# Editing a minibinder against an Arabidopsis YDG domain

The surface this binder covers is a short, largely hydrophobic helix, flanked by strands and loops that mix aromatic, aliphatic and charged side chains. It belongs to the YDG domain of the Arabidopsis thaliana protein At5g47160.

Target sequence: GSVPGIKVGDKIQFKAALSVIGLHFGIMSGIDYMYKGNKEVATSIVSSEGNDYGDRFINDVMIYCGQGGNMRSKDHKAIKDQKLVGGNLALANSIKEKTPVRVIRGERRLDNRGKDYVYDGLYRVEKYWEERGPQGNILFKFKLRR

Starting 94-residue minibinder: SLAVEVLKEFGYDLDEKEANKKMNEIVNELIRFAKKKGMSVDQLLKFMKSPVGRAPATNAKEKRILQRQLFIIEAKLRAWVRAGGSDSGSSSSQ

Predicted starting complex, target first:
Amino acid sequence: GSVPGIKVGDKIQFKAALSVIGLHFGIMSGIDYMYKGNKEVATSIVSSEGNDYGDRFINDVMIYCGQGGNMRSKDHKAIKDQKLVGGNLALANSIKEKTPVRVIRGERRLDNRGKDYVYDGLYRVEKYWEERGPQGNILFKFKLRR
Amino acid sequence: SLAVEVLKEFGYDLDEKEANKKMNEIVNELIRFAKKKGMSVDQLLKFMKSPVGRAPATNAKEKRILQRQLFIIEAKLRAWVRAGGSDSGSSSSQ
């Protein structure tokens, strides 16, 4: 849900600051979730510029790539299929549960001193599907709408 | 130090002096955020400590790190106020 006092377009530097103002608590994860009963449901996601995940924003629609599969590993780990577990499962469950998801966009600063994190509002997850990535691995894609 | 431990979780590899400097940068950003929202330091602290600011899905490790962050941030904010920093959303002073 929304964080009282935080409006669309509000901006803060440092990922550590996102947690203390309540926008996103994941230290390393781009997907936060909670349990609604016994189901994981997503609460927020972070999409950052410079990630090779291929996230896209078109008007009120976002295409968000799931996590996992060693897609960002620089230590030569083999690329793997993503799995529908953890945050990916939480985003998938959010389709039927119709729970809102906070979207935070990481933008490179003009001074190249890291990223600003911009609150982009509440979205609903409409659907997900599988695609083959450039190395042939299975990726999950999620369509979210504001 | 606590700052070194907290920042290590966020991917920083800093000695005690550099970690303290980084925490000061984070606190300065939070002060700028509070000013833009018209919040006093007390209002900012209340905002950050509210149940809304701690997601139920945060695991025990992330909760512990958040609590340690808030401890450091509160100490630095209080010190900043005592050193003559502006403690009001009603003031434009630096």
């Amino acid at each position: 849900g929304s964080v009282p006092g935080i409006k669309v377009g509000d901006k803060i530097q440092f990922k550590a600051a996102l947690s203390v103002i309540g926008l996103h608590f994941g230290i390393m994860s781009g997907i936060d979730y909670m349990y609604k009963g016994n189901k994981e449901v997503a609460t927020s996601i972070v999409s950052s510029e410079g990630n090779d995940y291929g996230d896209r924003f078109i008007n009120d629609v976002m295409i968000y790539c799931g996590q996992g599969g060693n897609m960002r590993s620089k230590d030569h780990k083999a690329i793997k299929d993503q799995k529908l577990v953890g945050g990916n499962l939480a985003l998938a469950n959010s389709i039927k549960e119709k729970t809102p998801v906070r979207v935070i966009r990481g933008e490179r600063r003009l001074d190249n001193r890291g990223k600003d994190y911009v609150y982009d509002g509440l979205y609903r997850v409409e659907k997900y599907w599988e695609e083959r990535g450039p190395q042939g691995n299975i990726l999950f894609k999620f369509k979210l709408r504001r | 130090s606590l700052a070194v431990e907290v920042l290590k979780e966020f991917g920083y590899d800093l000695d005690e002096k550099e970690a303290n400097k980084k925490m000061n940068e984070i606190v300065n950003e939070l002060i700028r955020f509070a000013k833009k929202k018209g919040m006093s330091v007390d209002q900012l602290l209340k905002f950050m400590k509210s149940p809304v600011g701690r997601a139920p899905a945060t695991n025990a490790k992330e909760k512990r790190i958040l609590q340690r962050q808030l401890f450091i941030i509160e100490a630095k904010l209080r010190a900043w106020v005592r050193a003559g920093g502006s403690d009001s959303g009603s003031s434009s002073s630096q």

All structures and outcomes here are computed rather than measured, so real binding may differ. Each mutant is compared with the reference, the best design so far.

## 1. Leu30Tyr and Arg54Glu

Problem: Binder Leu30, in helix 2, rests on target Val20, while binder Arg54, in helix 3, grazes target Phe25. What do Leu30Tyr and Arg54Glu do?

Solution: The mutant underperforms severely in silico. It has no reliable modelled placement. Tyrosine may crowd the target helix, but the charge reversal could also be responsible.

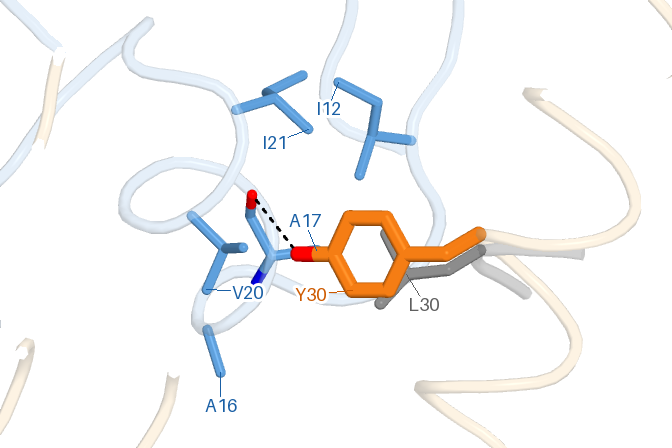
Leu30Tyr near target Ala17 and Val20, with the old side chain gray, the new one orange and target residues blue. Each close-up shows one of several predicted models, with close polar atoms joined by dashes; some don't hold up in repeat predictions, and the text doesn't count them.

## 2. Gln69Leu

Problem: In binder helix 4, Gln69 touches target Val20 and hydrogen-bonds to target Ser19 and the Ala16 backbone. How does Gln69Leu fare?

Solution: It is predicted to improve binding and becomes the reference. Leucine gives up both hydrogen bonds and sits against target Ala16 and Val20, suggesting that nonpolar contact matters more here.

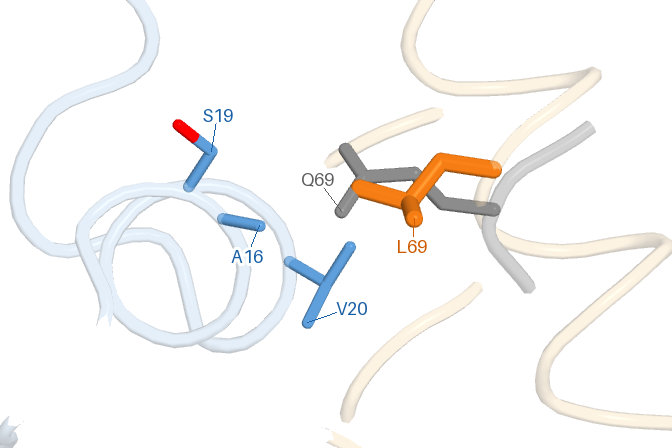
Gln69Leu beside target Ala16, Ser19 and Val20.

## 3. Met48Asn

Problem: Binder Met48, in helix 3, leans on target Val20. What follows from Met48Asn?

Solution: Predicted binding is about the same, and the reference stays. Asparagine keeps the contact and hydrogen-bonds to the backbone of target Ser19 and Val20, perhaps offsetting the cost of burying an amide.

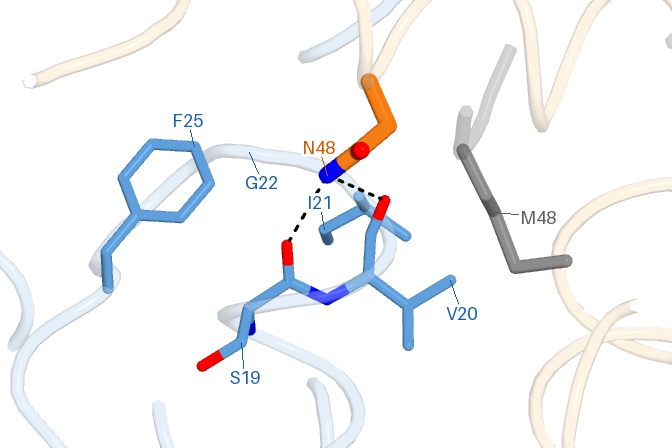
Met48Asn beside target Ser19 and Val20.

## 4. Glu9Leu and Glu62Val

Problem: Binder Glu9, in helix 1, brushes target Ile27 and Met28. Binder Glu62, in helix 4, meets target Gly26 and Ile27, hydrogen-bonding to the latter's backbone. What about Glu9Leu with Glu62Val?

Solution: The pair is neutral in silico and is dropped. The leucine remains peripheral, while the valine touches target Phe25, possibly compensating for the lost hydrogen bond.

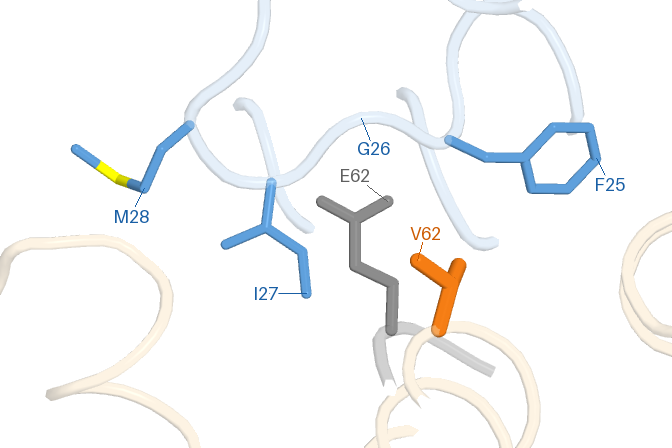
Glu62Val near target Phe25, Gly26 and Ile27.

## 5. Pro56Leu and Ile65Trp

Problem: Pro56, in a binder loop, skims target Tyr33, and Ile65, in binder helix 4, contacts target Ile27. How do Pro56Leu and Ile65Trp compare?

Solution: Predicted binding hardly moves, so neither is kept. Leucine finds no lasting partner. Tryptophan reaches target Ser19 as well as Ile27, but contacts lost elsewhere may cancel any benefit.

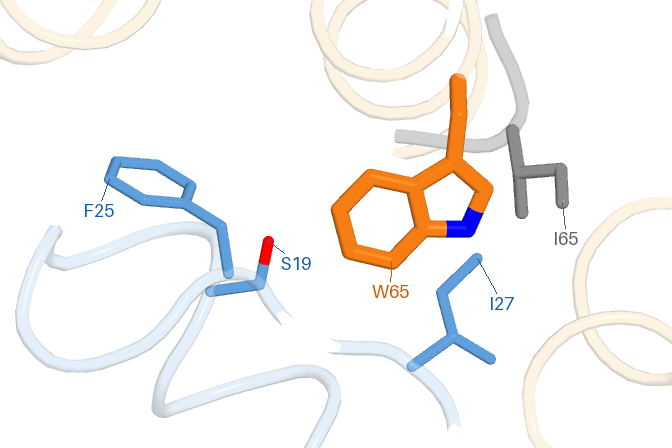
Ile65Trp with target Ser19, Phe25 and Ile27.

## 6. Glu29Ala and Lys37Glu

Problem: In binder helix 2, Glu29 lies along target Ile12, Gln13 and Phe14, hydrogen-bonding to the backbone of the last two. Lys37, on the same helix, bonds to the target's Gly5 backbone and forms a salt bridge with its Asp10. What happens with Glu29Ala and Lys37Glu?

Solution: Together they are predicted to impair binding. Alanine retains only target Phe14. The new glutamate pairs with target Lys7 but sits near Asp10, so repulsion and reduced packing may both contribute.

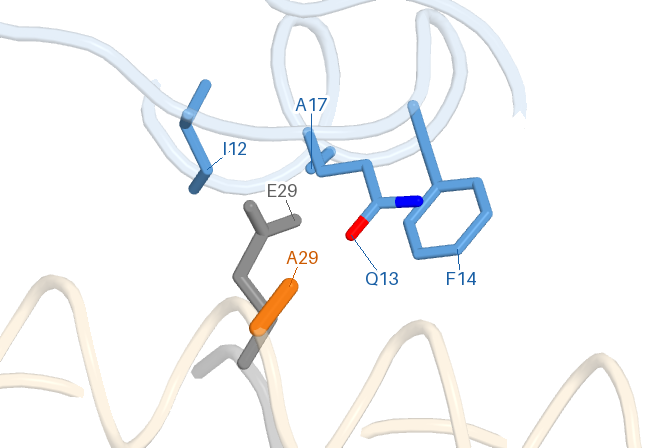
Glu29Ala beside target Ile12, Gln13 and Phe14.

## 7. Pro56Ile and Leu69Tyr

Problem: Binder Pro56 only just reaches target Tyr33, while binder Leu69 covers target Ala16 and Val20. Do Pro56Ile and Leu69Tyr change anything?

Solution: The mutant ties in silico, leaving the reference in place. Isoleucine meets target Phe25, Asp32 and Thr43. Tyrosine adds a hydrogen bond to the target's Ala16 backbone and preserves leucine's packing, which may be what counts.

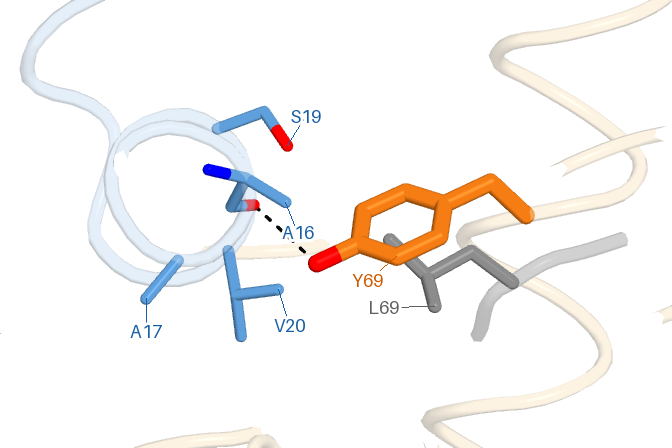
Leu69Tyr beside target Ala16 and Val20.

## 8. Phe10Asp

Problem: Phe10, in binder helix 1, nestles among target Lys15, Ala16 and Ile27. What does Phe10Asp do?

Solution: This mutant underperforms in silico. The binder shifts, with aspartate touching target Phe14 and hydrogen-bonding to target Tyr117 and the Lys15 and Lys115 backbones. These bonds apparently cannot replace the ring's hydrophobic packing.

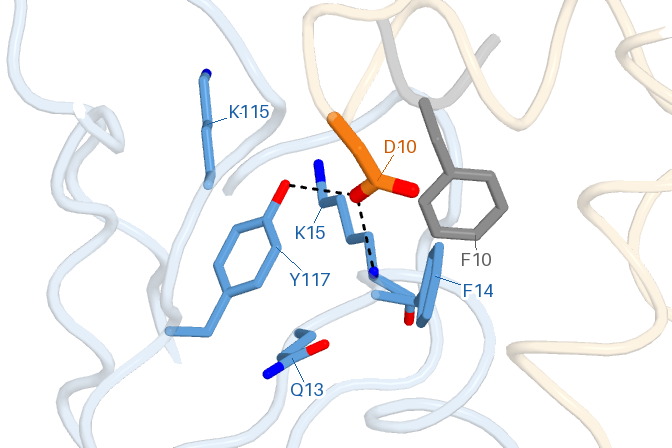
Phe10Asp near target Phe14, Lys15, Lys115 and Tyr117, with the old binder overlaid on the new pose.

## 9. Val52Trp

Problem: Binder Val52, in helix 3, makes only glancing contact with target Phe25. How does Val52Trp perform?

Solution: Predicted binding is essentially unchanged, and valine stays. Tryptophan spreads across target Val3, Val20, Ile21, Gly22 and Phe25 and hydrogen-bonds to the backbone there. The contacts do not explain the flat result.

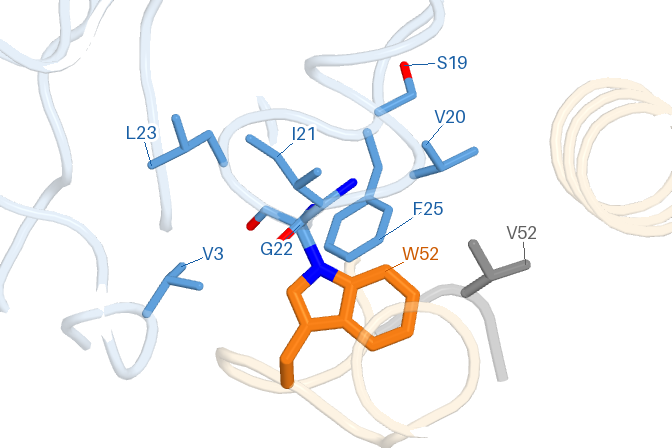
Val52Trp near target Val3, Ile21 and Phe25, with the old binder overlaid on the new pose.

## 10. Lys37His and Glu62Thr

Problem: Binder Lys37 engages target Gly5 and Asp10, and binder Glu62 engages target Gly26 and Ile27. What comes of Lys37His with Glu62Thr?

Solution: The computed result is level, so the reference stands. Histidine keeps the backbone bond to target Gly5 without the salt bridge, and threonine still touches target Ile27. That salt bridge therefore seems dispensable.

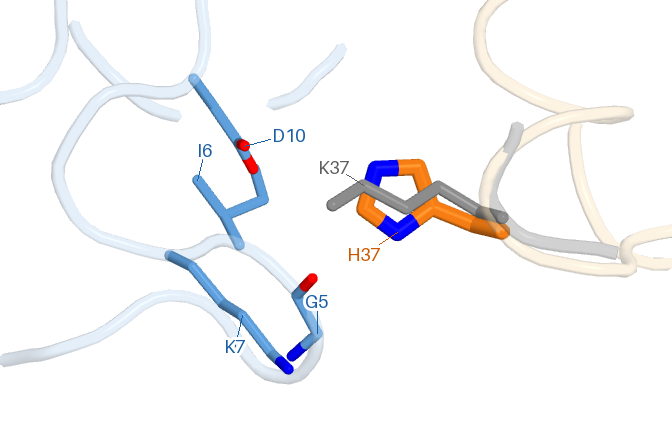
Lys37His near target Gly5 and Asp10.

## 11. Glu29Val and Pro56Met

Problem: Binder Glu29 runs along target Ile12 to Phe14, bonding to the backbone, and binder Pro56 grazes target Tyr33. Where do Glu29Val and Pro56Met lead?

Solution: The mutant slightly outperforms the reference in silico and replaces it. Valine keeps glutamate's packing without its hydrogen bonds, while methionine reaches target Phe25 and Thr43. Either nonpolar side chain could supply the gain.

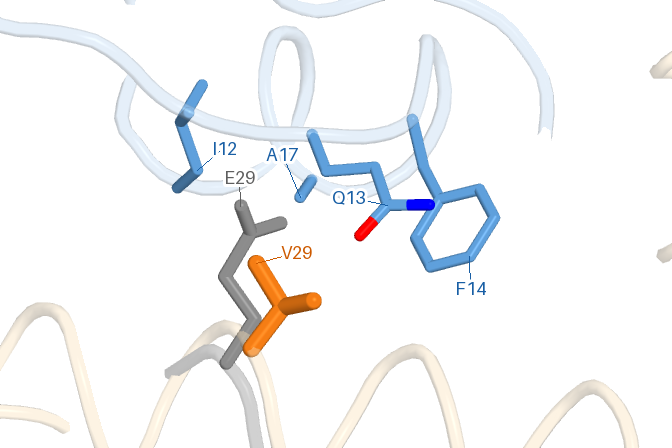
Glu29Val beside target Ile12, Gln13 and Phe14.

## 12. Pro51Arg and Glu62Asp

Problem: Pro51, in binder helix 3, has no consistent partner. Binder Glu62 bonds to the target's Ile27 backbone but lies near its negatively charged Asp32. How do Pro51Arg and Glu62Asp fare?

Solution: They are predicted to improve binding slightly, and both join the reference. Arginine lies on target Val3, Ile21 and Gly22 and bonds to the Gly22 backbone, despite nearby target Arg102. Aspartate holds target Ile27 without approaching Asp32. Added contact or eased repulsion might explain the gain.

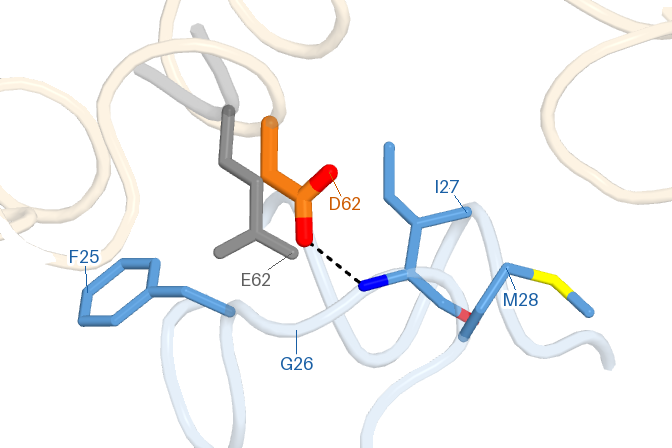
Glu62Asp near target Gly26 and Ile27.

## 13. Val52Phe and Ala55Met

Problem: Binder Val52 now touches target Val20, and Ala55, in the binder loop, meets target Phe25. What do Val52Phe and Ala55Met bring?

Solution: Little changes in silico, and neither is retained. Phenylalanine only brushes target Phe25, while methionine keeps alanine's partner, so the extra bulk seems to go unused.

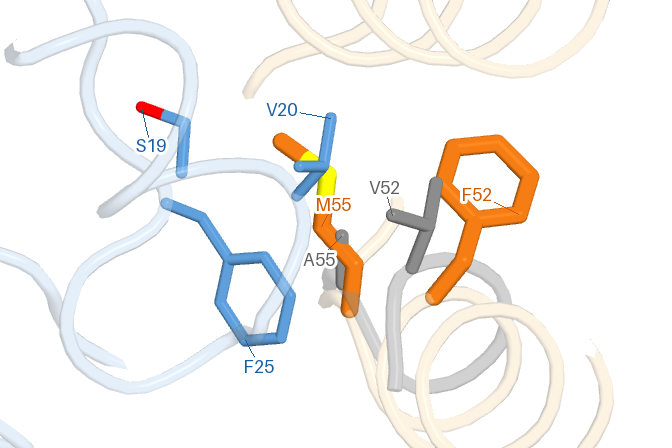
Val52Phe and Ala55Met near target Val20 and Phe25.

## 14. Val29Ser and Leu66Phe

Problem: Binder Val29 spans target Ile12 to Phe14, and Leu66, in binder helix 4, contacts target Ser19, Phe25 and Ile27. What is the effect of Val29Ser with Leu66Phe?

Solution: Predicted binding holds steady, and the reference remains. Serine loses target Ile12 but bonds to the Gln13 backbone, plausibly an even trade. Phenylalanine keeps leucine's partners.

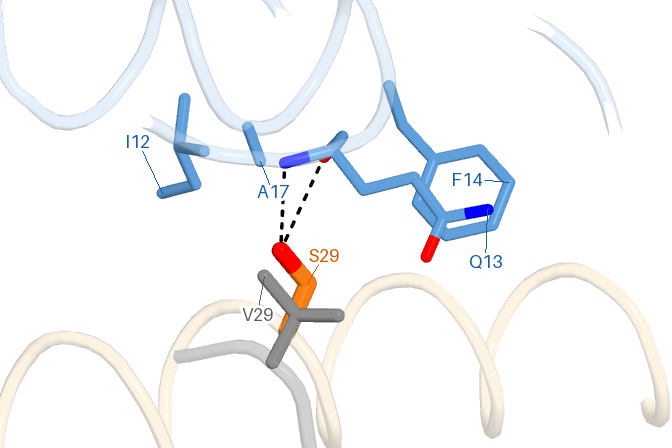
Val29Ser beside target Gln13 and Phe14.

## What this target wants

The best design is mutant 12, which carries Glu29Val, Pro51Arg, Pro56Met, Glu62Asp and Gln69Leu and far outperforms the start in silico.

Final sequence: SLAVEVLKEFGYDLDEKEANKKMNEIVNVLIRFAKKKGMSVDQLLKFMKSRVGRAMATNAKDKRILQRLLFIIEAKLRAWVRAGGSDSGSSSSQ

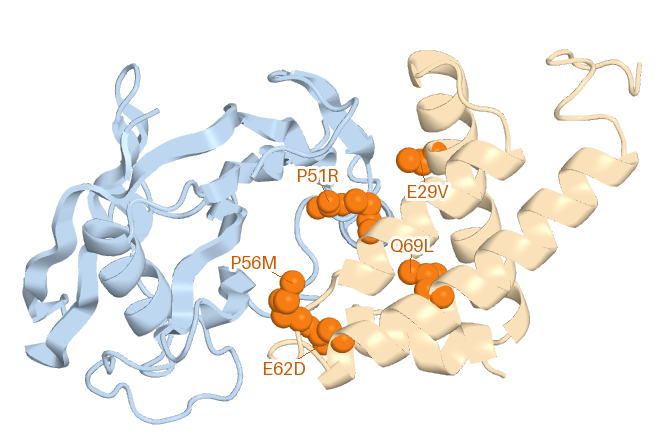
The final complex, with the target pale blue, the binder pale orange and side chains that differ from the start as orange spheres.

The predictions favor hydrophobic cover over the target's Ala16, Val20 and Ile21, supplied by binder Phe10, Leu30, Phe33, Phe47, Leu69 and their neighbors. The clearest evidence comes from single edits: phenylalanine over aspartate at binder position 10, and leucine over glutamine at 69.

Around that center, binder Val29 covers target Phe14, binder Ile65 and Leu66 cover target Ile27, and binder Lys37, Arg51 and Asp62 hydrogen-bond to the target backbone. The modest predicted gains from Val29 with Met56, and Arg51 with Asp62, belong to those binder pairs.

The predictions argue against aspartate at binder position 10, Leu30Tyr with Arg54Glu, and Glu29Ala with Lys37Glu. Mutants with larger side chains at binder positions 52, 55, 65 and 66 show no computed advantage, even when they touch more of the target.